Designing a minibinder against bacterial Cys-tRNA(Pro)/Cys-tRNA(Cys) deacylase

Much of this site on the bacterial Cys-tRNA(Pro)/Cys-tRNA(Cys) deacylase is loop, where exposed backbone and small side chains lie among hydrophobic groups and a few charges. A binder has to cover the greasy surface without leaving buried polar atoms short of partners. Every structure and binding outcome here is a computer prediction, with nothing measured.

The target sequence is MTPAIKALQRAAVEFQVHEYTHDPEAASFGLEAAAALGLDAESVFKTLLAKLDGKRLVVAIVPVSGLLDLKALARATGAKRAEMAEPAEAERSTGYVVGGISPFGQRKRLATLLDSSALARARINVSGGRRGLEISLAPRTLIEVLKAEVADIARGS

The starting design, a 67-residue minibinder, is DLVPEDELVEELKKLNMTELAAVANAARARYRAALRASGGDEEDGETRLWAQILRITMNYIRKNEWV

Its second and third helices lie against the target's loop around Ala27, and its tail reaches toward the target's Val98 and Met84. Each round alters the best design so far and is compared with it.

Round 1 changes the binder's Arg62 to Met and Val67 to Thr. Arg62, in the third helix, hydrogen-bonds to the backbone of target Ala26 and Ala27 and lies against Phe29, while the terminal Val67 touches the target from Met84 to Pro87. The model finds the variant much less likely to bind and cannot place it reliably. Methionine cannot replace arginine's hydrogen bonds, a plausible cause, though threonine may contribute.

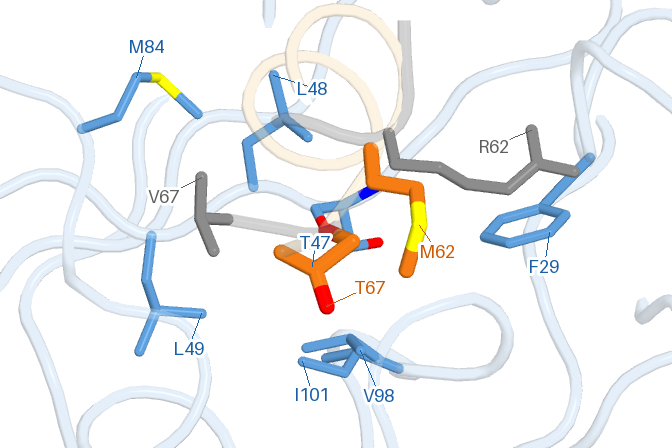
Arg62 to Met and Val67 to Thr near target Phe29, Leu48 and Met84, with old side chains gray, new ones orange and target residues blue. Dashes in these pictures mark polar contacts in a single prediction; the description keeps to bonds found in a majority of the models.

Round 2 pairs Asn25 to Ser with Arg62 to Ile. Asn25, in the binder's second helix, only grazes target Ala27, and Arg62 holds the backbone there. Binding again becomes far less likely, by the model, with no dependable pose. The loss of arginine links both rounds, but neither isolates it.

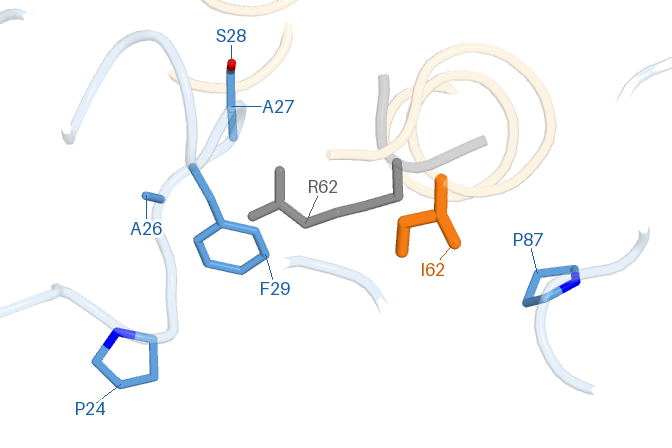
Arg62 to Ile beside target Ala26, Ala27 and Phe29.

Round 3 changes Thr18 to Ile in the binder's second helix, where threonine just brushes target Leu31 and Ser65. This design is more likely to bind, by the model, and is carried forward. Isoleucine packs against both residues, probably because it keeps threonine's branched shape while offering more hydrocarbon to the leucine.

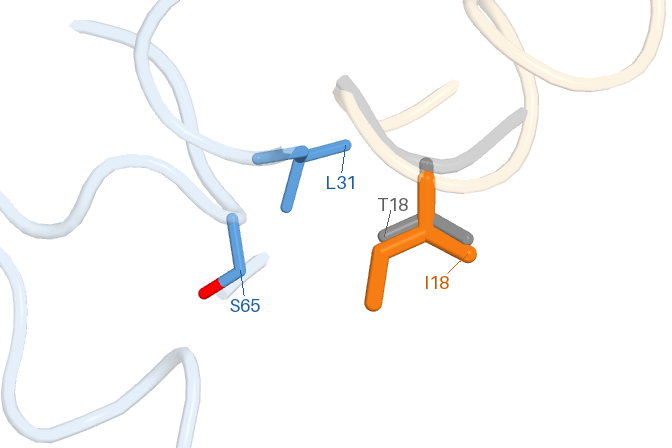
Thr18 to Ile beside target Leu31 and Ser65.

Round 4 combines Lys13 to Arg, Ile18 to Thr and Glu65 to Lys. Lys13 scarcely meets target Arg155, and Ile18 covers Leu31 and Ser65. The binder's Glu65, ending the third helix, rests on target Ser28 and Phe29 and hydrogen-bonds to the backbone of Phe29 and Gly30. The predicted chance of binding falls sharply, and no pose is trustworthy. Besides undoing the previous gain, the variant puts a positive charge where backbone NH groups presumably want an acceptor.

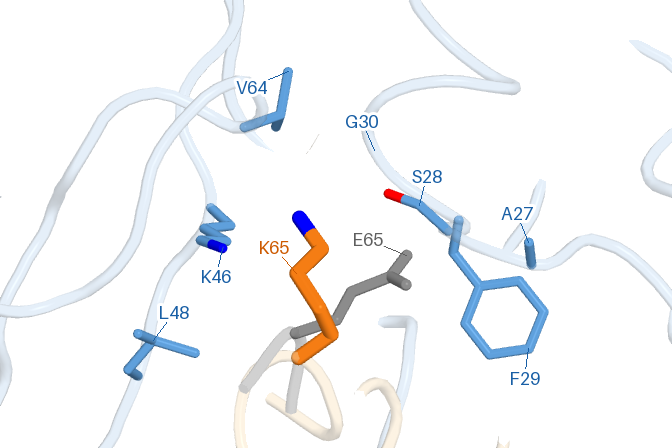
Glu65 to Lys near target Ser28, Phe29, Gly30 and Lys46.

Round 5 makes three substitutions in the third helix: Met58 to Ile, Arg62 to Tyr and Asn64 to Tyr. Met58 rests on target Ala27, Arg62 bonds to that loop, and Asn64 touches target Leu67 while its backbone bonds to Lys46. By the model, the result is much less likely to bind, and its placement is uncertain. Arginine's bonds may again be missed, or the rings may crowd the interface.

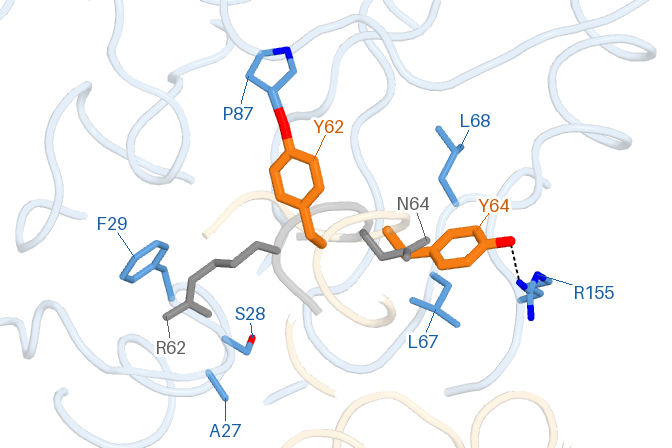
Arg62 to Tyr and Asn64 to Tyr near target Ala27, Phe29 and Leu67.

Round 6 changes only Glu65 to Ala, at the residue that meets target Ser28, Phe29 and Gly30. The model rates binding far less likely and finds no convincing arrangement. Alanine suits helices and is too small to clash, so the likely cause is the loss of glutamate's hydrogen bonds and packing.

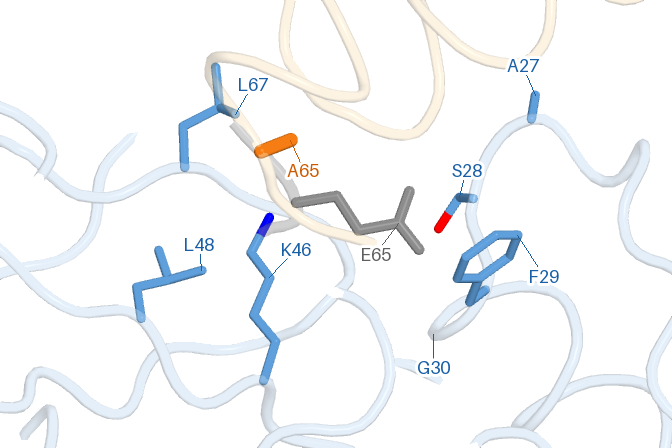
Glu65 to Ala near target Ser28, Phe29 and Gly30.

Round 7 changes Asn25 to Phe, at the binder position that skims target Ala27. The variant is less likely to bind, by the model. The ring makes no lasting contact with the target, so it seems to add hydrophobic surface with nothing to bury it against.

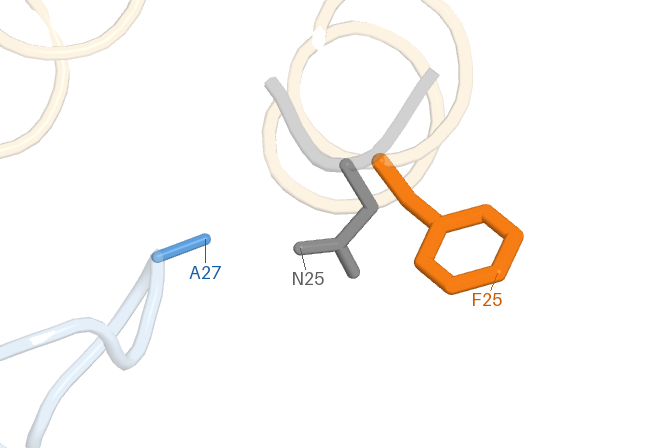
Asn25 to Phe near target Ala27.

Round 8 brings Glu43 to Arg and Trp66 to Phe. Glu43 sits in a binder loop with no regular target contact, while Trp66 in the tail lies on target Phe29, Val98 and Gly99. The model judges the pair more likely to bind, and both are kept. Phe66 touches Phe29 and Val98, and Arg43 stays clear of the target. The smaller ring may fit this hydrophobic patch more easily, though the charge reversal could also matter.

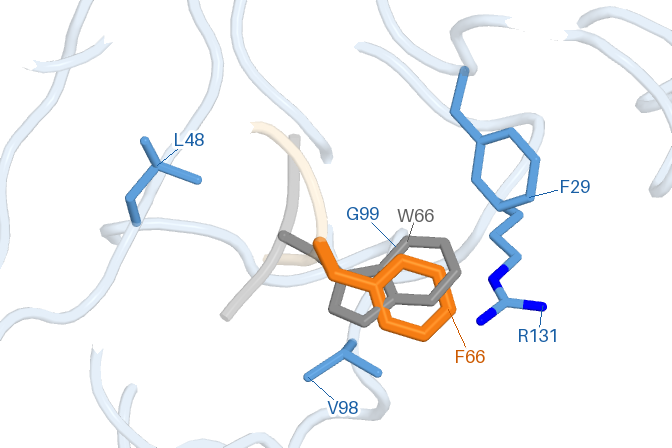
Trp66 to Phe among target Phe29, Val98 and Gly99.

Round 9 tries Asn16 to Gln and Tyr60 to Asp. Asn16, in the loop before the binder's second helix, hydrogen-bonds to the backbone of target Gly156. Tyr60, in the third helix, lies on target Leu67 and bonds to Arg155. Binding is much less likely, by the model, and no reliable complex emerges. Glutamine may overreach the backbone partner, and aspartate would place a charge beside a leucine.

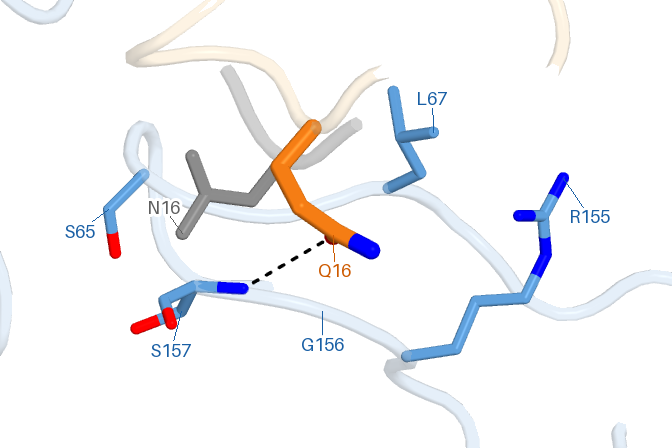
Asn16 to Gln near target Arg155 and Gly156.

Round 10 changes Met17 to His and Asn25 to Ile. Met17, in the second helix, nestles among target Ser28, Leu31, Ser65 and Leu67 and shares a backbone hydrogen bond with Ser65, whereas Asn25 hardly reaches Ala27. The modelled likelihood of binding drops steeply, leaving the pose unresolved. A rigid, polar ring probably fills this space less well than flexible methionine, although the isoleucine's role is unknown.

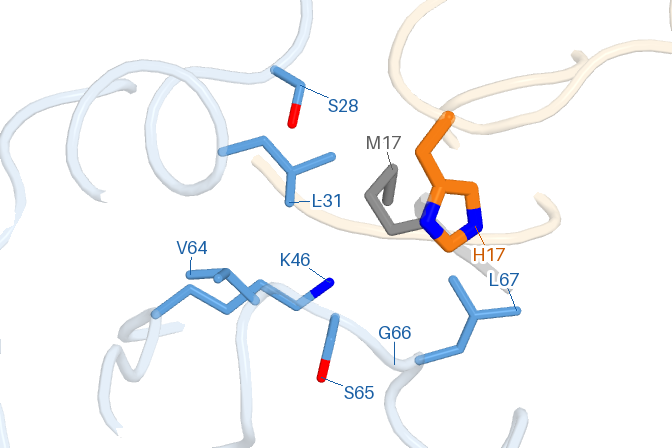
Met17 to His among target Ser28, Leu31, Ser65 and Leu67.

Round 11 tests Leu20 to Val and Met58 to Leu, at binder residues that pack against target Leu67 and Ala27 respectively. The model makes this design far less likely to bind. Leu58 still meets Ala27, but the shorter Val20 loses Leu67. The binder's Met17 gains target Gly66 and its Ile61 gains Ala27 and Ser28, while Lys13 and Asn16 release target Arg155 and Gly156. These mild substitutions appear to shift the binder away from the target's C-terminal end.

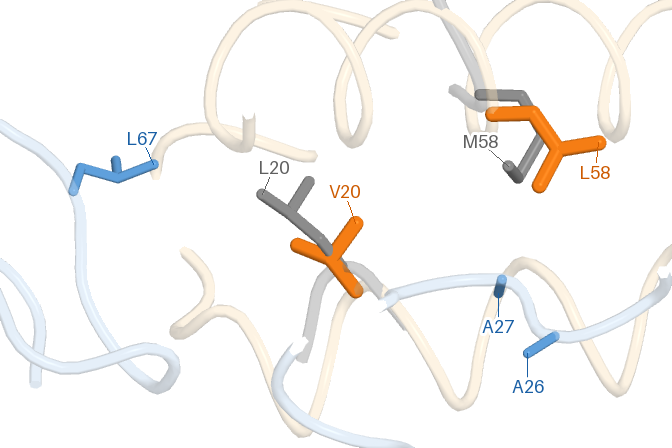
Leu20 to Val and Met58 to Leu near target Ala26, Ala27 and Leu67.

Round 12 combines Met17 to Ile, Ala24 to Asp and Glu65 to Leu. Met17 fills the space by target Leu31 and Ser65, Ala24 in the second helix grazes Ala27, and Glu65 hydrogen-bonds to Ser28, Phe29 and Gly30. This variant is much less likely to bind, by the model, and has no credible pose. Losing the carboxylate could suffice, given round 6, so little can be concluded about the other two substitutions.

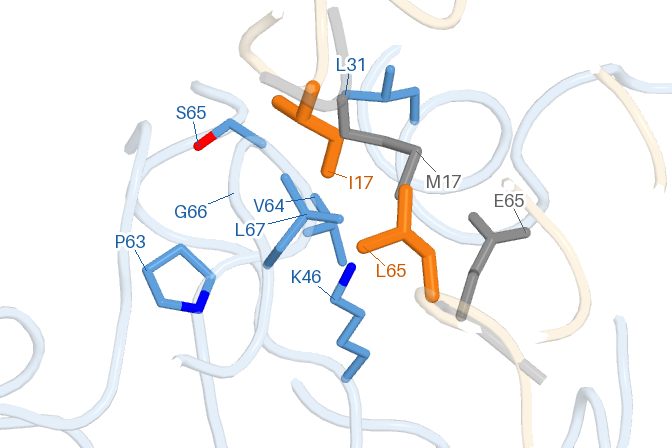
Met17 to Ile and Glu65 to Leu, laid onto the earlier design's pose, near target Leu31, Lys46 and Ser65.

Round 13 changes Tyr60 to Phe and Val67 to Pro. The tyrosine contacts target Leu67 and Arg155, and the binder's terminal valine now rests on Leu48. The model considers binding less likely. Pro67 spreads over target Leu48, Leu49, Met84 and Ala85, but Phe60, lacking the hydroxyl, no longer engages the target. The wider tail contact may fail to offset that loss, or proline may constrain the tail unfavorably.

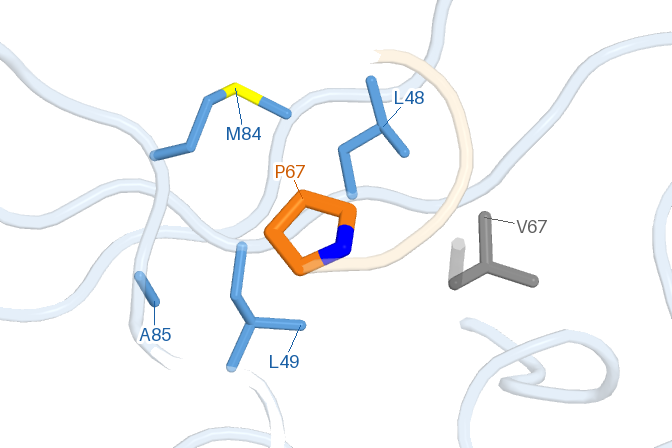
Val67 to Pro, with the old binder laid onto the new pose, near target Leu48, Leu49, Met84 and Ala85.

Round 14 introduces Arg32 to Tyr and Glu65 to Tyr. Arg32, in the second helix, forms a salt bridge with target Glu25, and Glu65 bonds along Ser28 to Gly30. Binding becomes far less likely in the model, which settles on no clear pose. Tyrosine supplies neither charge, so two polar attachments are probably lost together.

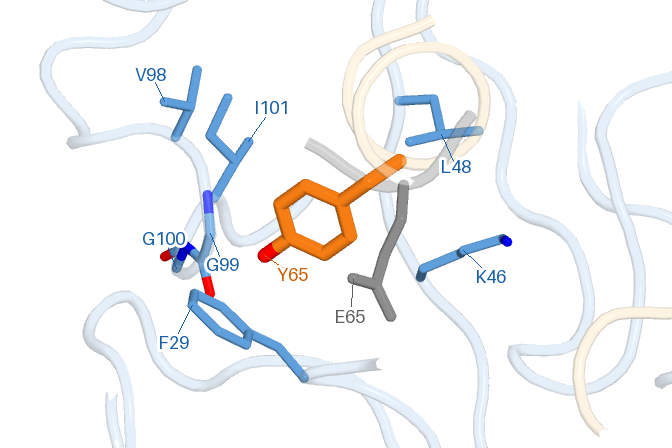
Glu65 to Tyr, laid onto the earlier design's pose, near target Phe29, Lys46 and Val98.

Round 15 makes Pro4 to Asp, Glu46 to Arg and Asn64 to Gln. The binder's Pro4, near its N-terminus, and Glu46, in the third helix, have no persistent target contacts. Asn64 touches target Leu67 and bonds through its backbone to Lys46. The design is more likely to bind, by the model, and all three substitutions are carried forward. Gln64 keeps Leu67 without the bond to Lys46, and Asp4 and Arg46 stay off the target. The binder also loses its Leu20 contact with Leu67, its Tyr60 bond to Arg155 and its Glu65 packing on Phe29. The contacts do not explain this gain, though glutamine's greater preference for helices might help.

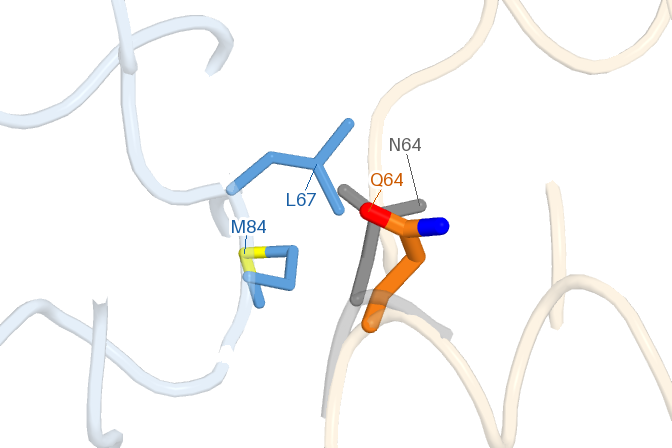
Asn64 to Gln near target Leu67 and Met84.

Round 16 alters the second helix with Ile18 to Glu, Ala21 to Met and Arg32 to Lys. Ile18 covers target Leu31 and Ser65, Ala21 lightly touches Ala27 and Leu31, and Arg32 pairs with Glu25. By the model, binding is much less likely, with no secure placement. A charge against Leu31 and extra bulk in alanine's place are both plausible causes, while lysine at least preserves arginine's charge.

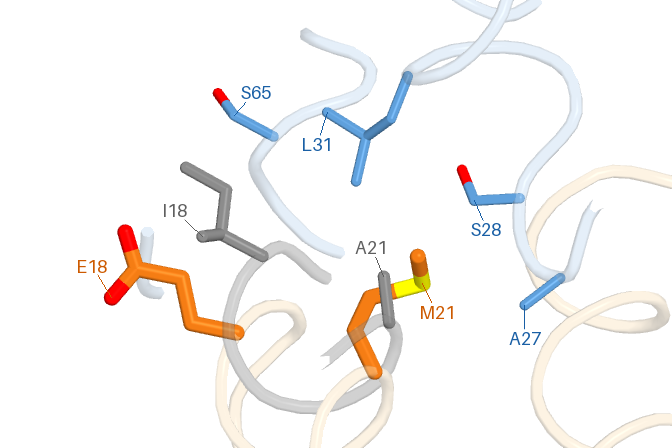
Ile18 to Glu and Ala21 to Met near target Ala27, Leu31 and Ser65.

Round 17 changes only Phe66 to Ile, where the binder's ring lies on target Phe29, Val98 and Gly99. The model finds it far less likely to bind. Isoleucine still reaches Phe29 and Val98, though not Gly99. Since both tryptophan and phenylalanine are accommodated here, the patch seems to want a flat aromatic face, which a branched aliphatic chain cannot give.

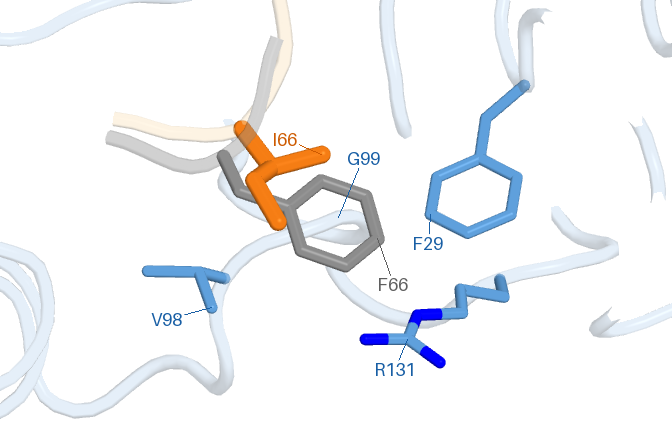
Phe66 to Ile among target Phe29, Val98 and Gly99.

Round 18 changes Arg28 to His in the binder's second helix, where arginine hydrogen-bonds to the backbone of target Glu25. The predicted likelihood of binding goes down. Histidine keeps no stable contact, probably because it is too short to reach the loop.

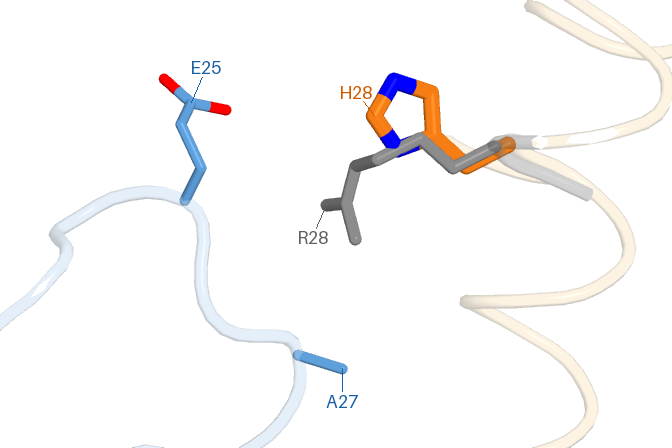
Arg28 to His near target Glu25 and Ala27.

Round 19 combines Gln64 to His, Glu65 to Asp and Val67 to Ala. Gln64 touches target Leu67, and Glu65 bonds to Ser28 and the Phe29 backbone. Val67 packs against target Leu48, Met84 and Ala85 and shares a backbone bond with Leu49. The variant is much less likely to bind, by the model. His64 only skims target Leu48, Leu67 and Met84, and Ala67 moves to Lys46 and Thr47. Asp65 keeps Ser28 and forms a salt bridge with Lys46, but loses the Phe29 backbone. The binder's Phe66 leaves Phe29 and Gly99 for Leu48, Leu49 and Met84. The tail appears to have slipped, and the new salt bridge does not compensate.

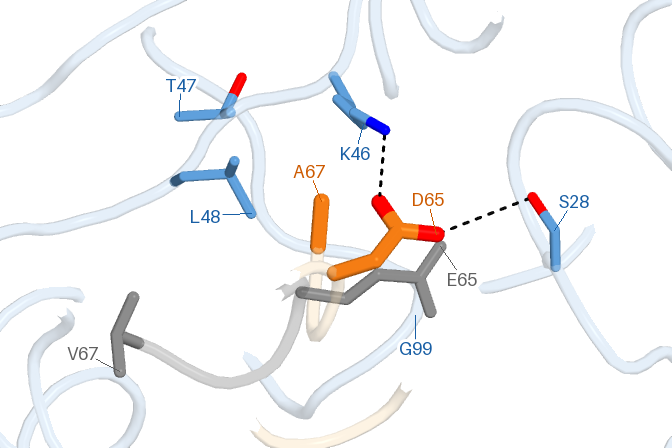
Glu65 to Asp and Val67 to Ala, with the old binder laid onto the new pose, near target Ser28, Lys46 and Leu48.

The best design overall is the one from round 15, carrying Asp4, Ile18, Arg43, Arg46, Gln64 and Phe66. By the model it is far more likely to bind than the starting design, and its interface is predicted with confidence.

Its sequence is DLVDEDELVEELKKLNMIELAAVANAARARYRAALRASGGDERDGRTRLWAQILRITMNYIRKQEFV

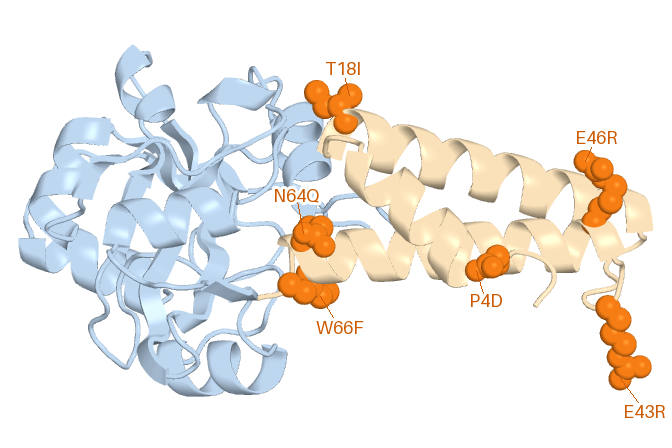
The final complex, with the target pale blue, the binder pale orange and side chains that differ from the start as orange spheres.

The predictions favor a binder that holds the target's Glu25 to Gly30 stretch with long, charged side chains. Single substitutions support the binder's Glu65, facing Ser28 and the Phe29 backbone, and its Arg28, reaching the Glu25 backbone. Arg62, against the backbone of Ala26 and Ala27, and Arg32, paired with Glu25, also look worth keeping, although they were only replaced alongside other residues.

Around these bonds, the model prefers hydrophobic groups of the right shape: isoleucine at binder position 18 against target Leu31, and an aromatic ring at 66 against Phe29, Val98 and Gly99. With less direct evidence, it favors keeping the binder's Met17 by target Leu31 and Ser65, Met58 on Ala27, Asn16 at Gly156, Gln64 on Leu67, and Val67 on Leu48 and Met84. The predictions argue against shortening or neutralizing the residues that grip the loop, putting an aliphatic chain at binder position 66, or adding a ring at position 25, where it finds no partner.